# Fitting an antibody to a YokE-like PH domain

This site asks a binder to cover hydrophobic side chains while satisfying the charges and exposed backbone around them. On the target, a YokE-like PH domain-containing protein from a Candidatus Bathyarchaeota archaeon, greasy strand and helix residues lie beside an acidic turn and several lysines and arginines.

Target sequence: MEENEMKETLQEIYIIAKDKNLKIRFFFKGVRYILCINGLIRARDKNFNIVPWSLAFGSKTPYSVLQTISIEKIEVENKDGDIMIFEKLDELISWLKKIRYEK

Starting antibody Fv: VH: EVQLVQSGAEVKKPGASVKVSCKASGYTRTGGNISWVRQAPGQRLEWMGYISRRFGGEKYNEKFTGRVTITRDTSASTAYMELSSLRSEDTAVYYCARSPRSRGPRPRLTDAYWGQGTLVTVSS VL: DIQMTQSPSSLSASVGDRVTITCRASQDTNDELNWYQQKPGKAPKLLLYYASRLHSGVPSRFSGSGSGTDYTLTISSLQPEDFATYFCQQTFLEELTFGGGTKVEIK

Here is the predicted structure of the unmutated complex.
């Protein structure tokens, strides 16, 4: 996925997550840090403690992290504790677009 | 405390479908996924899928994706699992299960509440 | 798929014995592993979640340990009500696979 396409994709994910009050967690293969969207984009360790972004992902932007590090698992959680698990980014995007237009 | 009550045992012929219901009673918390798990005689538990109670999203074990449909009726606190094109190897006890509402940053798919089970027998 | 292998498949023990059951995953489950107890004709009962956390109301003789791919359920002093089959389950990746079970029988 091209860098500009990934930036647009992450922006769309972020907008839908904010609009629907969702927490999204990206787990990566061979990486012990988690990219979390919960109002803000933050890095967390496997115990879910907030860590400095540079410790977790160095100088990579959130777009670059999603583009260059293989995703192992994506979790989406609402305020009521419903959880959806995805293993691929395109599955997440398709589902987010579906719920964006359902009331 | 949450109690899950499932519909009664069923006997089916091969090729038919079965639809098992799971109704929450005594429920005091909103949210959480509803999972469906089966167990053939003497076999391990086998996860079939889950449905998000509020989102309406569902996920299936790919072994069953073409034959299993999980739905919900949020107004009745009831979930349904329908298995089509039944085979003799589908003879099993079918359970619904729920996790407590997730709190804090750690996700939990921890099925603490289980229905009593529904025996489905598939025989000629 | 994450495959879950339990050992032993069965064991015989006496009241008061220390019982150890292992669960091995084909890949790292990030400690997202549950343990269940099941008696004949009954639904499974949650014992432990997140590898080592005790579910409410479960006696403290049950404990869990391990990480990565190797997990252990220990019953420190077996009681008569503990004769049952025990299953692990990973919840890290889809399929949410269960182990094959370990049957604990009275000696």
């Amino acid at each position: 996925m091209e860098e500009n396409e990934m930036k647009e994709t992450l922006q769309e994910i972020y907008i839908i997550a904010k609009d629907k009050n969702l927490k999204i967690r990206f787990f990566f293969k061979g990486v012990r840090y988690i990219l979390c969207i919960n109002g803000l984009i933050r890095a967390r360790d496997k115990n879910f403690n907030i860590v400095p972004w540079s410790l977790a992902f160095g100088s990579k932007t959130p777009y670059s992290v999603l583009q260059t590090i293989s995703i192992e698992k994506i979790e989406v959680e609402n305020k009521d504790g419903d959880i959806m698990i995805f293993e691929k980014l395109d599955e997440l995007i398709s589902w987010l677009k579906k719920i964006r237009y359902e009331k | 405390e949450v109690q899950l009550v499932q519909s009664g045992a069923e006997v089916k012929k091969p090729g038919a479908s079965v639809k098992v219901s799971c109704k929450a009673s005594g429920y005091t918390r909103t949210g959480g996924n509803i999972s469906w798990v089966r167990q053939a005689p003497g076999q391990r538990l086998e996860w079939m899928g889950y449905i998000s109670r509020r989102f309406g999203g569902e996920k299936y074990n790919e072994k069953f994706t073409g034959r299993v449909t999980i739905t919900r009726d949020t107004s009745a606190s009831t979930a349904y699992m329908e298995l089509s094109s039944l085979r003799s190897e589908d003879t099993a006890v079918y359970y619904c299960a729920r996790s407590p509402r997730s709190r804090g940053p750690r996700p939990r798919l921890t099925d603490a509440y289980w229905g009593q089970g529904t025996l489905v027998t598939v025989s000629s | 798929d994450i495959q879950m292998t339990q050992s032993p498949s069965s064991l015989s023990a006496s009241v008061g014995d220390r019982v150890t059951i292992t669960c091995r995953a084909s890949q790292d489950t990030n400690d997202e592993l549950n343990w269940y107890q099941q008696k004949p004709g009954k639904a499974p009962k949650l014992l432990l979640y997140y590898a080592s956390r005790l579910h409410s109301g479960v006696p403290s003789r049950f404990s869990g340990s391990g990480s990565g791919t190797d997990y252990t359920l220990t019953i420190s002093s077996l009681q008569p009500e503990d004769f049952a089959t025990y299953f692990c389950q990973q919840t890290f990746l889809e399929e949410l696979t269960f182990g094959g079970g370990t049957k604990v029988e009275i000696k």

Structures and outcomes alike are computed rather than measured, so every statement about binding is a prediction from a modeled interface. Antibody residues are marked HC or LC, for heavy or light chain, and unmarked residues belong to the target. Numbering is sequential along each chain. Each candidate is built on, and compared with, the best design so far, called the reference.

## CDR-H2 and the hydrophobic patch

We begin with HC F55S, which removes a ring resting against Leu22, Asn78, Asp82, Met84 and Trp95. Computed binding goes down, and the starting design remains the reference. The candidate has no reliable pose, so there are no new contacts to read, but serine is probably too small and polar to cover this patch.

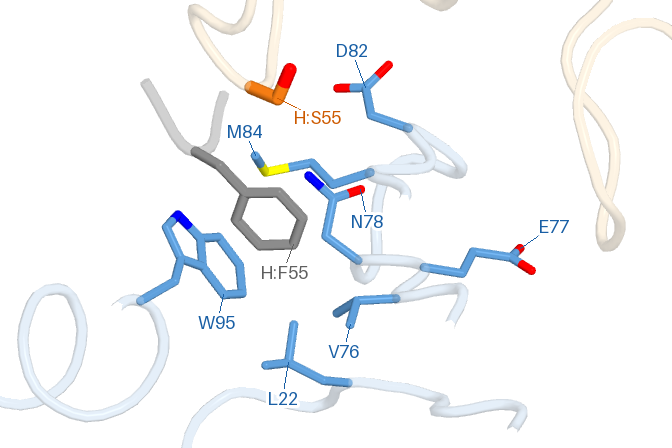
HC F55S near Leu22, Met84 and Trp95, with the old side chain in gray, the new one in orange and target residues in blue. In every panel, a dashed line is a polar contact in that particular model; some don't hold up in repeat predictions, and the text doesn't count them.

## The strand face and its charges

The next candidate pairs HC P105Y with LC E32R. The proline, in CDR-H3, packs against Phe48; the glutamate, in CDR-L1, forms a salt bridge with Lys73 but sits close to Glu75. Computed binding goes up, and both mutations enter the reference.

HC Tyr105 keeps Phe48 and reaches Arg44, plausibly because a broad ring can lie against both aromatic and arginine side chains. LC Arg32 trades partners, bridging to Glu75 while facing the like charge of Lys73. The added packing is the simpler explanation, but neither mutation is tested alone.

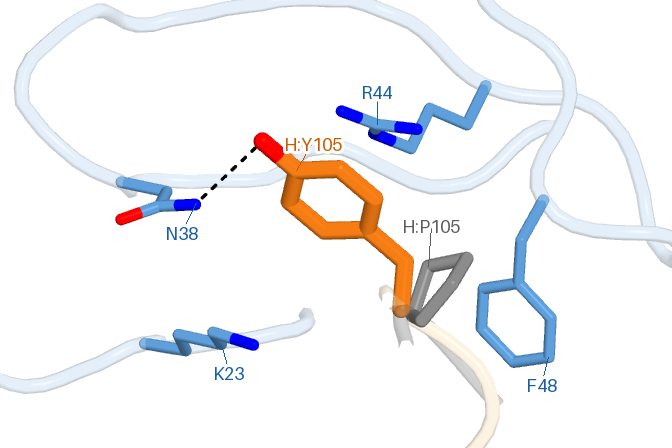
HC P105Y with Lys23, Asn38, Arg44 and Phe48.

## CDR-H2 and CDR-L3

Now HC R54S, HC G57Y, HC R103K and LC F92Y come together. HC Arg54 forms a salt bridge with Asp80, HC Gly57 only grazes Met84 and Trp95, and HC Arg103 has no stable partner. LC Phe92 lies against Phe27, Glu72 and Lys73. Computed binding goes up sharply, and all four are carried forward.

HC Tyr57 fills the space over Met84, Phe86 and Trp95. HC Ser54 replaces the salt bridge with a hydrogen bond to Asp80, and both old and new residues bond to Asp82 through their backbone. LC Tyr92 preserves the ring's packing and adds a hydrogen bond to Glu72, while HC Lys103 stays unengaged. Greater hydrophobic burial and well-placed hydroxyls could both contribute, though the credit cannot be divided.

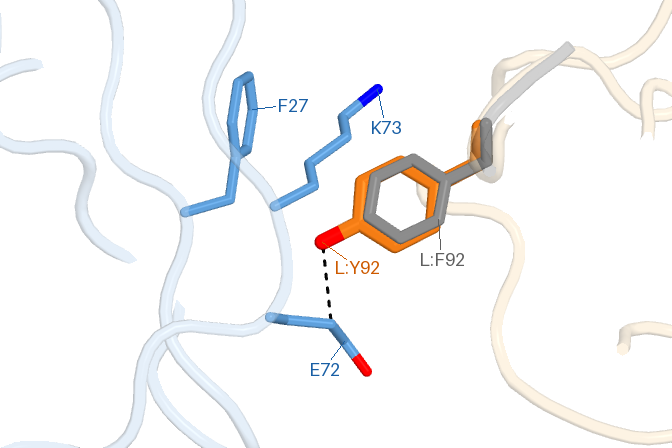
LC F92Y with Phe27, Glu72 and Lys73.

## The helix side of the patch

HC F55Y is combined with LC D31Y. In this reference, HC Phe55 contacts Leu22, Asn78, Met84, Trp95 and Ile99, and its backbone bonds to Asp82; LC Asp31 has no consistent contact. Computed binding goes down, so neither is kept.

HC Tyr55 retains only Trp95 and Ile99, and LC Tyr31 just brushes Asn47. HC Tyr57 gains a bond to the Ile85 backbone, but HC Ser52, HC Arg53 and HC Ser54 each lose a contact with the acidic turn around Asp80 and Asp82. The loop may be sitting less snugly.

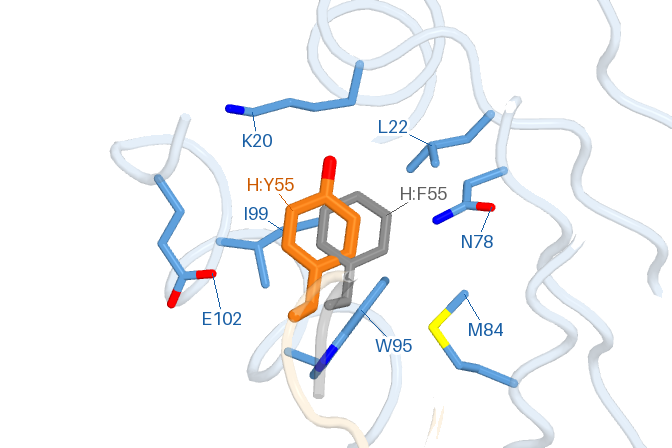
HC F55Y with Leu22, Met84, Trp95 and Ile99.

HC F55Y alone adds a hydroxyl to the same ring over Met84 and Trp95. Computed binding holds steady, and the reference stands. The tyrosine packs against Trp95, Ile99 and Glu102, with the same losses at the turn and the same gain at Ile85. Those shifts therefore cannot by themselves explain the previous decline.

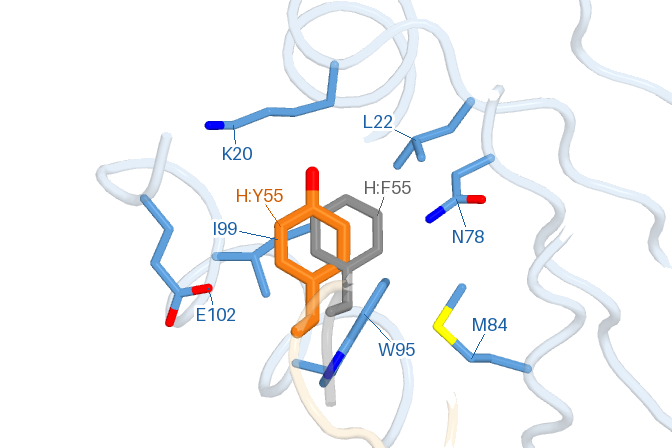
HC F55Y alone, with Met84, Trp95, Ile99 and Glu102.

## CDR-H1 and the acidic turn

This candidate carries HC G31S and LC N30S, at positions that lightly touch Gly81 and Glu72, respectively. Computed binding goes down steeply, and both are dropped. HC Ser31 bonds to the Gly81 backbone, and LC Ser30 skims Lys46. HC Ser54 gains a bond to Asp82 but stops packing on Asp80, and HC Arg53 loses its bond to the Asp80 backbone. The new hydrogen bonds may come at the cost of the fit around the turn.

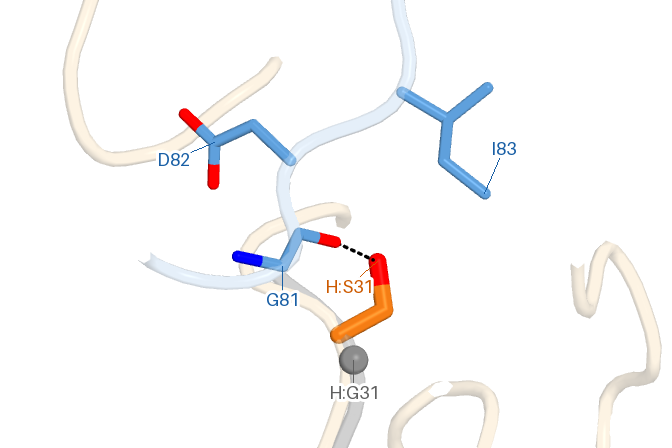
HC G31S with Gly81, Asp82 and Ile83.

## Behind the CDR3 contacts

HC T110A trims a CDR-H3 residue with no lasting target contact. Computed binding is essentially unchanged, and the threonine stays. The alanine is equally uninvolved, and the shifts elsewhere, including LC Leu93 meeting Glu72 and LC Arg32 nearing Arg25, seem to have no net effect.

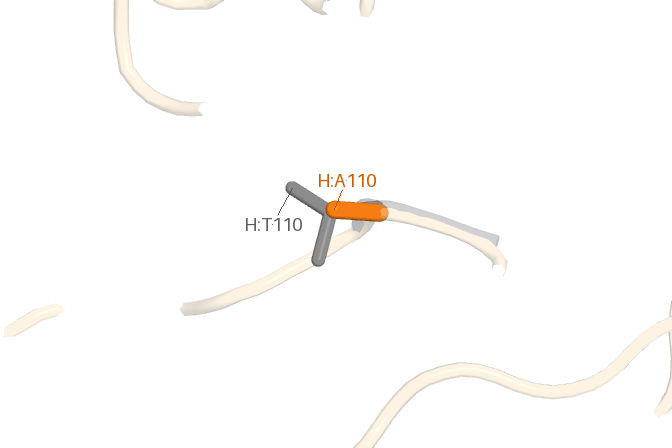
HC T110A, with no target residue close enough to draw.

LC E95P alters a CDR-L3 residue that likewise makes no regular contact. Computed binding goes up, making this candidate the reference. The proline does not engage the target either, but LC Leu93 now packs on Glu72, HC Tyr57 and HC Lys59 bond to the Ile85 backbone, and LC Glu94 stops packing on Glu87.

Some of these shifts also accompany HC T110A, so they are an incomplete explanation. Proline may steady the loop, or removing a negative charge may help near the acidic target residues.

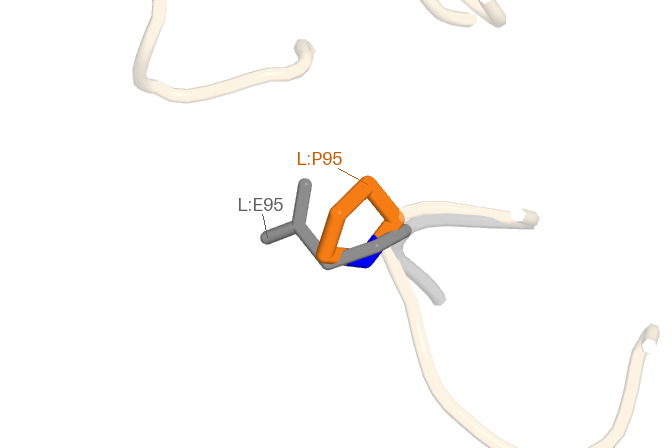
LC E95P, with no target residue near enough to be shown.

## Around the turn and the patch

HC G31S now appears alone, replacing the glycine that grazes Gly81. Computed binding goes down, and the glycine is retained. The serine again bonds to the Gly81 backbone, and HC Ser54 picks up Asn78, so the contacts do not explain the loss. Glycine may allow a backbone shape that serine finds costly.

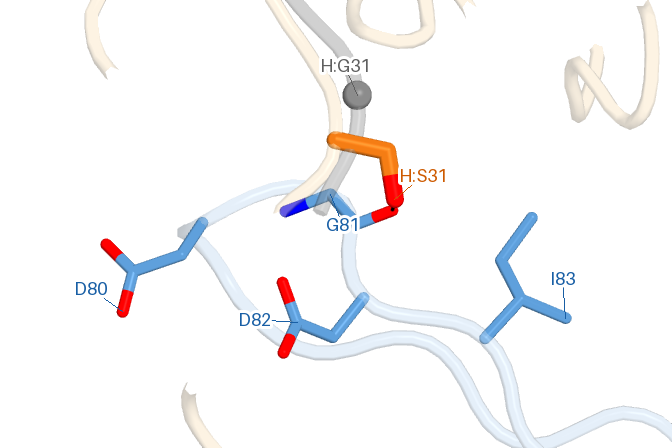
HC G31S beside Asp80, Gly81 and Asp82.

HC F55Y is tried on the current reference, whose phenylalanine covers Asn78, Met84, Trp95 and Ile99. Computed binding stays level, leaving the reference as it is. Tyrosine keeps all that packing, although its backbone bond to Asp82 is lost, as is the bond from HC Ser52. The shared ring appears to do the work.

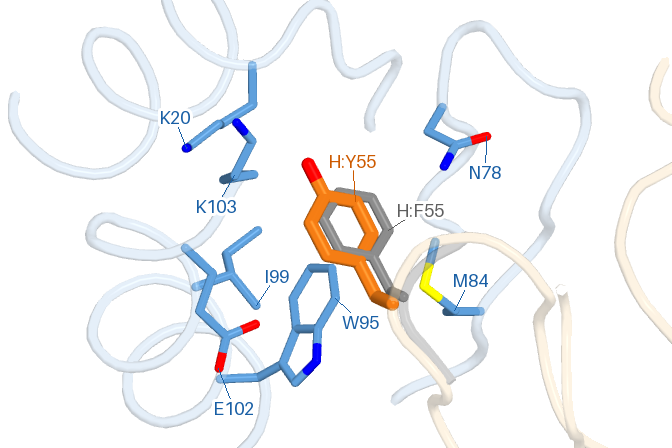
HC F55Y with Asn78, Met84, Trp95 and Ile99.

A broader candidate combines HC G31F, HC G32D, HC F55N and HC R106I. Both glycines adjoin Gly81, with HC Gly32 bonding to it backbone to backbone. HC Phe55 covers the hydrophobic patch, and HC Arg106 packs on Phe48 and bonds to the Asn47 backbone.

Computed binding goes down a long way, and none is adopted. No dependable pose emerges. Crowding the turn, placing another acid beside it and removing the ring are all plausible causes that this candidate cannot separate.

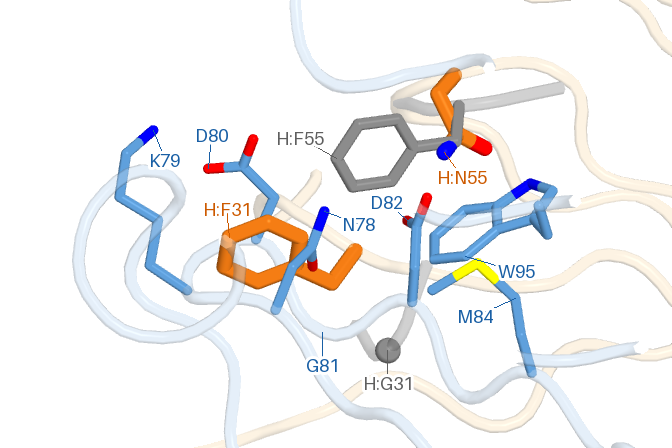
HC F55N and HC G31F laid onto the reference pose, near Gly81, Asp82, Met84 and Trp95.

Next come HC G32H, HC R53Y, HC R108V and LC T91Q. HC Gly32 and HC Arg53 use their backbones to bond to Gly81 and Asp82, respectively; HC Arg108 lightly touches Ile83, as LC Thr91 does Lys73. The result is a large fall in computed binding, and the set is discarded.

HC His32 bonds to Asp82 instead of Gly81, HC Tyr53 keeps its backbone bond, HC Val108 has no steady contact, and LC Gln91 remains marginal. HC Tyr50 loses the Ile85 backbone, and HC Phe55 loses Asp82 and Ile99. Extra bulk at the turn may displace CDR-H2, although removing the arginines could also matter.

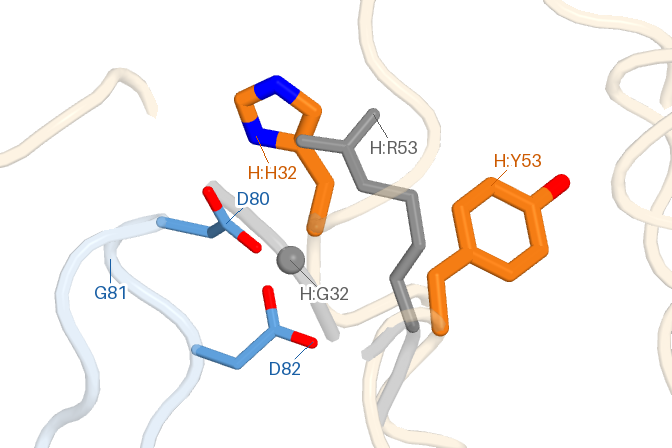
HC G32H and HC R53Y with Asp80, Gly81 and Asp82.

## The CDR-L1 rim

HC F55Y is paired with LC N30S, changing the ring over Met84 and Trp95 and an asparagine that now has no steady partner. Computed binding hardly moves, and the reference is unchanged. HC Tyr55 packs on Trp95, Ile99 and Glu102, HC Ser52 again loses Asp82, and LC Ser30 brushes Lys46. Keeping an aromatic ring against the helix seems sufficient here.

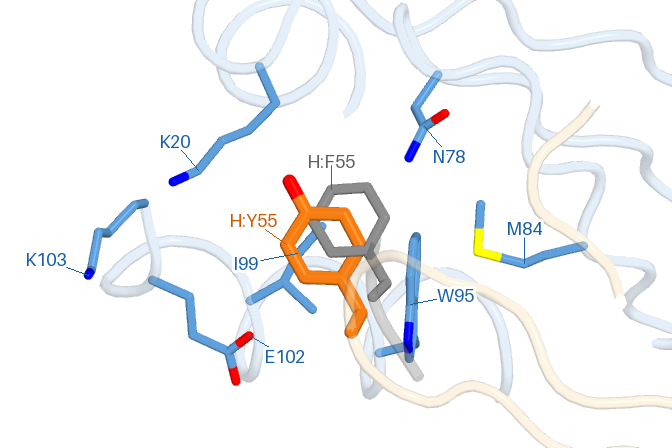
HC F55Y near Trp95, Ile99 and Glu102.

LC N30S by itself replaces that same unengaged asparagine. Computed binding is again about the same, so it is not kept. The serine makes only glancing contact with Lys46. Its neutrality points to HC G31S as the likelier liability in their earlier pairing, though the reference has since changed.

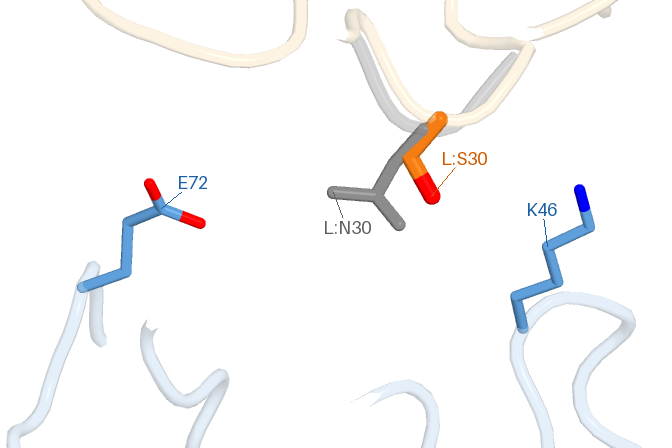
LC N30S with Lys46 and Glu72.

## CDR-H3 and the neighboring loops

HC R108L replaces the arginine that only skims Ile83. Computed binding goes down markedly, and the arginine stays. Leucine skims Ile83 too, but HC Ser102 loses its hydrogen bond to Glu77. The arginine may support the loop's shape or supply positive charge near an acidic surface. Either role would also fit the decline in the candidate containing HC R108V.

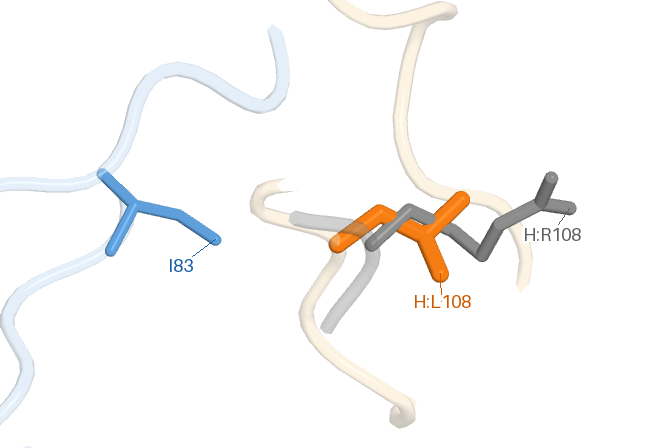
HC R108L beside Ile83.

Another candidate makes HC R101I, HC Y105V, HC P107V and LC R32K. HC Arg101 bonds to the backbones of Lys79 and Asp80. HC Tyr105 now spreads across Lys23, Arg25, Cys36, Asn38, Arg44 and Phe48, HC Pro107 packs on Arg25 and Phe48, and LC Arg32 bridges to Glu75.

Computed binding goes down heavily, and the reference stands. The pose is too uncertain to interpret. Still, isoleucine cannot supply arginine's side-chain hydrogen bonds, and valines offer neither tyrosine's breadth nor proline's rigidity, so several losses may add up.

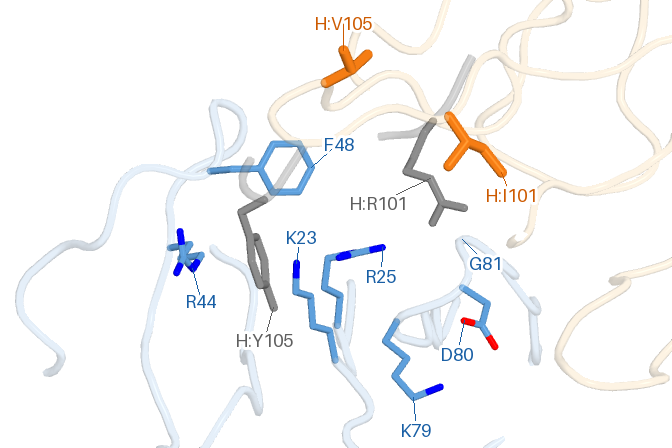
HC Y105V and HC R101I laid onto the reference pose, near Arg25, Arg44, Phe48, Lys79 and Asp80.

HC G32N, HC F55Y, HC Y57G and LC Y92K are then combined. They alter the glycine bonded to Gly81, both rings over Met84 and Trp95, and the tyrosine against Phe27, Glu72 and Lys73. Computed binding goes down by a wide margin, and none is retained. There is no trustworthy pose. Since HC F55Y alone is tolerated, suspicion falls on the two lost rings and the side chain added at the turn.

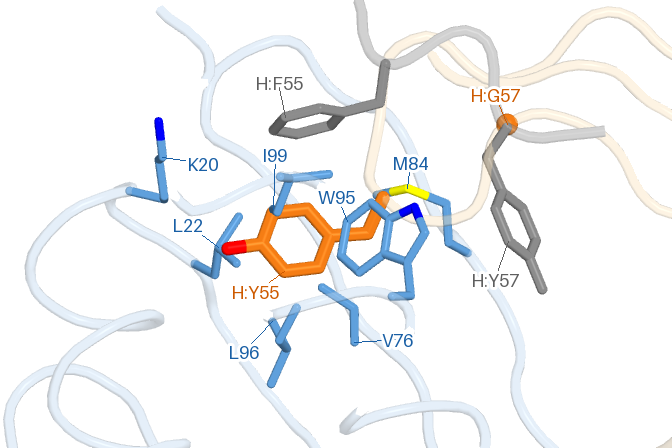
HC F55Y and HC Y57G laid onto the reference pose, near Leu22, Met84, Trp95 and Ile99.

HC F55Y and LC D31Y are paired on the current reference, where the phenylalanine covers the patch and LC Asp31 forms a salt bridge with Lys46. Computed binding shows no real change, and the reference is kept.

HC Tyr55 packs on Asn78, Trp95 and Ile99, while LC Tyr31 gives up the bridge and grazes Asn47. HC Ser52 loses Asp82, and the HC Tyr105 backbone gains a bond to Arg25. The same pair lowers computed binding on the earlier reference, so its effect may depend on context.

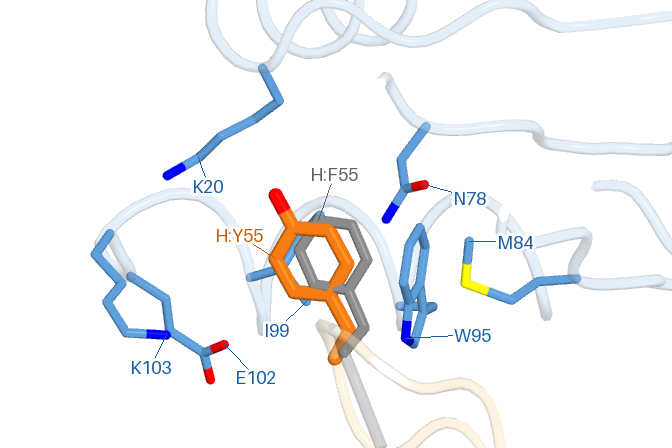
HC F55Y with Asn78, Met84, Trp95 and Ile99.

## The whole interface

The best design is the reference established by LC E95P. It also carries HC R54S, HC G57Y, HC R103K, HC P105Y, LC E32R and LC F92Y. Its computed binding is far above that of the start, and its interface is modeled with confidence.

Final sequence: VH: EVQLVQSGAEVKKPGASVKVSCKASGYTRTGGNISWVRQAPGQRLEWMGYISRSFGYEKYNEKFTGRVTITRDTSASTAYMELSSLRSEDTAVYYCARSPRSKGYRPRLTDAYWGQGTLVTVSS VL: DIQMTQSPSSLSASVGDRVTITCRASQDTNDRLNWYQQKPGKAPKLLLYYASRLHSGVPSRFSGSGSGTDYTLTISSLQPEDFATYFCQQTYLEPLTFGGGTKVEIK

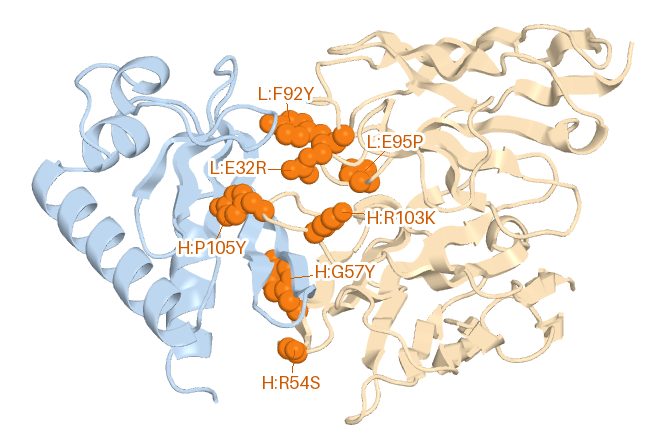
The final complex, with the target in pale blue, the binder in pale orange and side chains that differ from the start as orange spheres.

The predictions favor aromatic rings on three surfaces: HC Phe55 and HC Tyr57 over the Met84 and Trp95 patch, HC Tyr105 across Arg44 and Phe48, and LC Tyr92 against Phe27, Glu72 and Lys73. Only HC position 55 is tested in isolation, and there tyrosine is tolerated but brings no gain.

At the acidic turn, the favored design uses small residues: HC Gly31 and HC Gly32 beside Gly81, with HC Ser52 and HC Ser54 bonding to the aspartates. HC Arg101 holds the turn's backbone, while HC Asn33, HC Tyr50, HC Tyr57 and HC Lys59 bond to the strand backbone at Ile83 and Ile85. LC Arg32 pairs with Glu75. HC Arg108 and LC Pro95 are favored despite little or no direct contact.

The predictions argue against a small polar residue at HC position 55, side chains on the CDR-H1 glycines, and hydrophobic replacements for the CDR-H3 arginines, with the clearest evidence at HC Phe55, HC Gly31 and HC Arg108.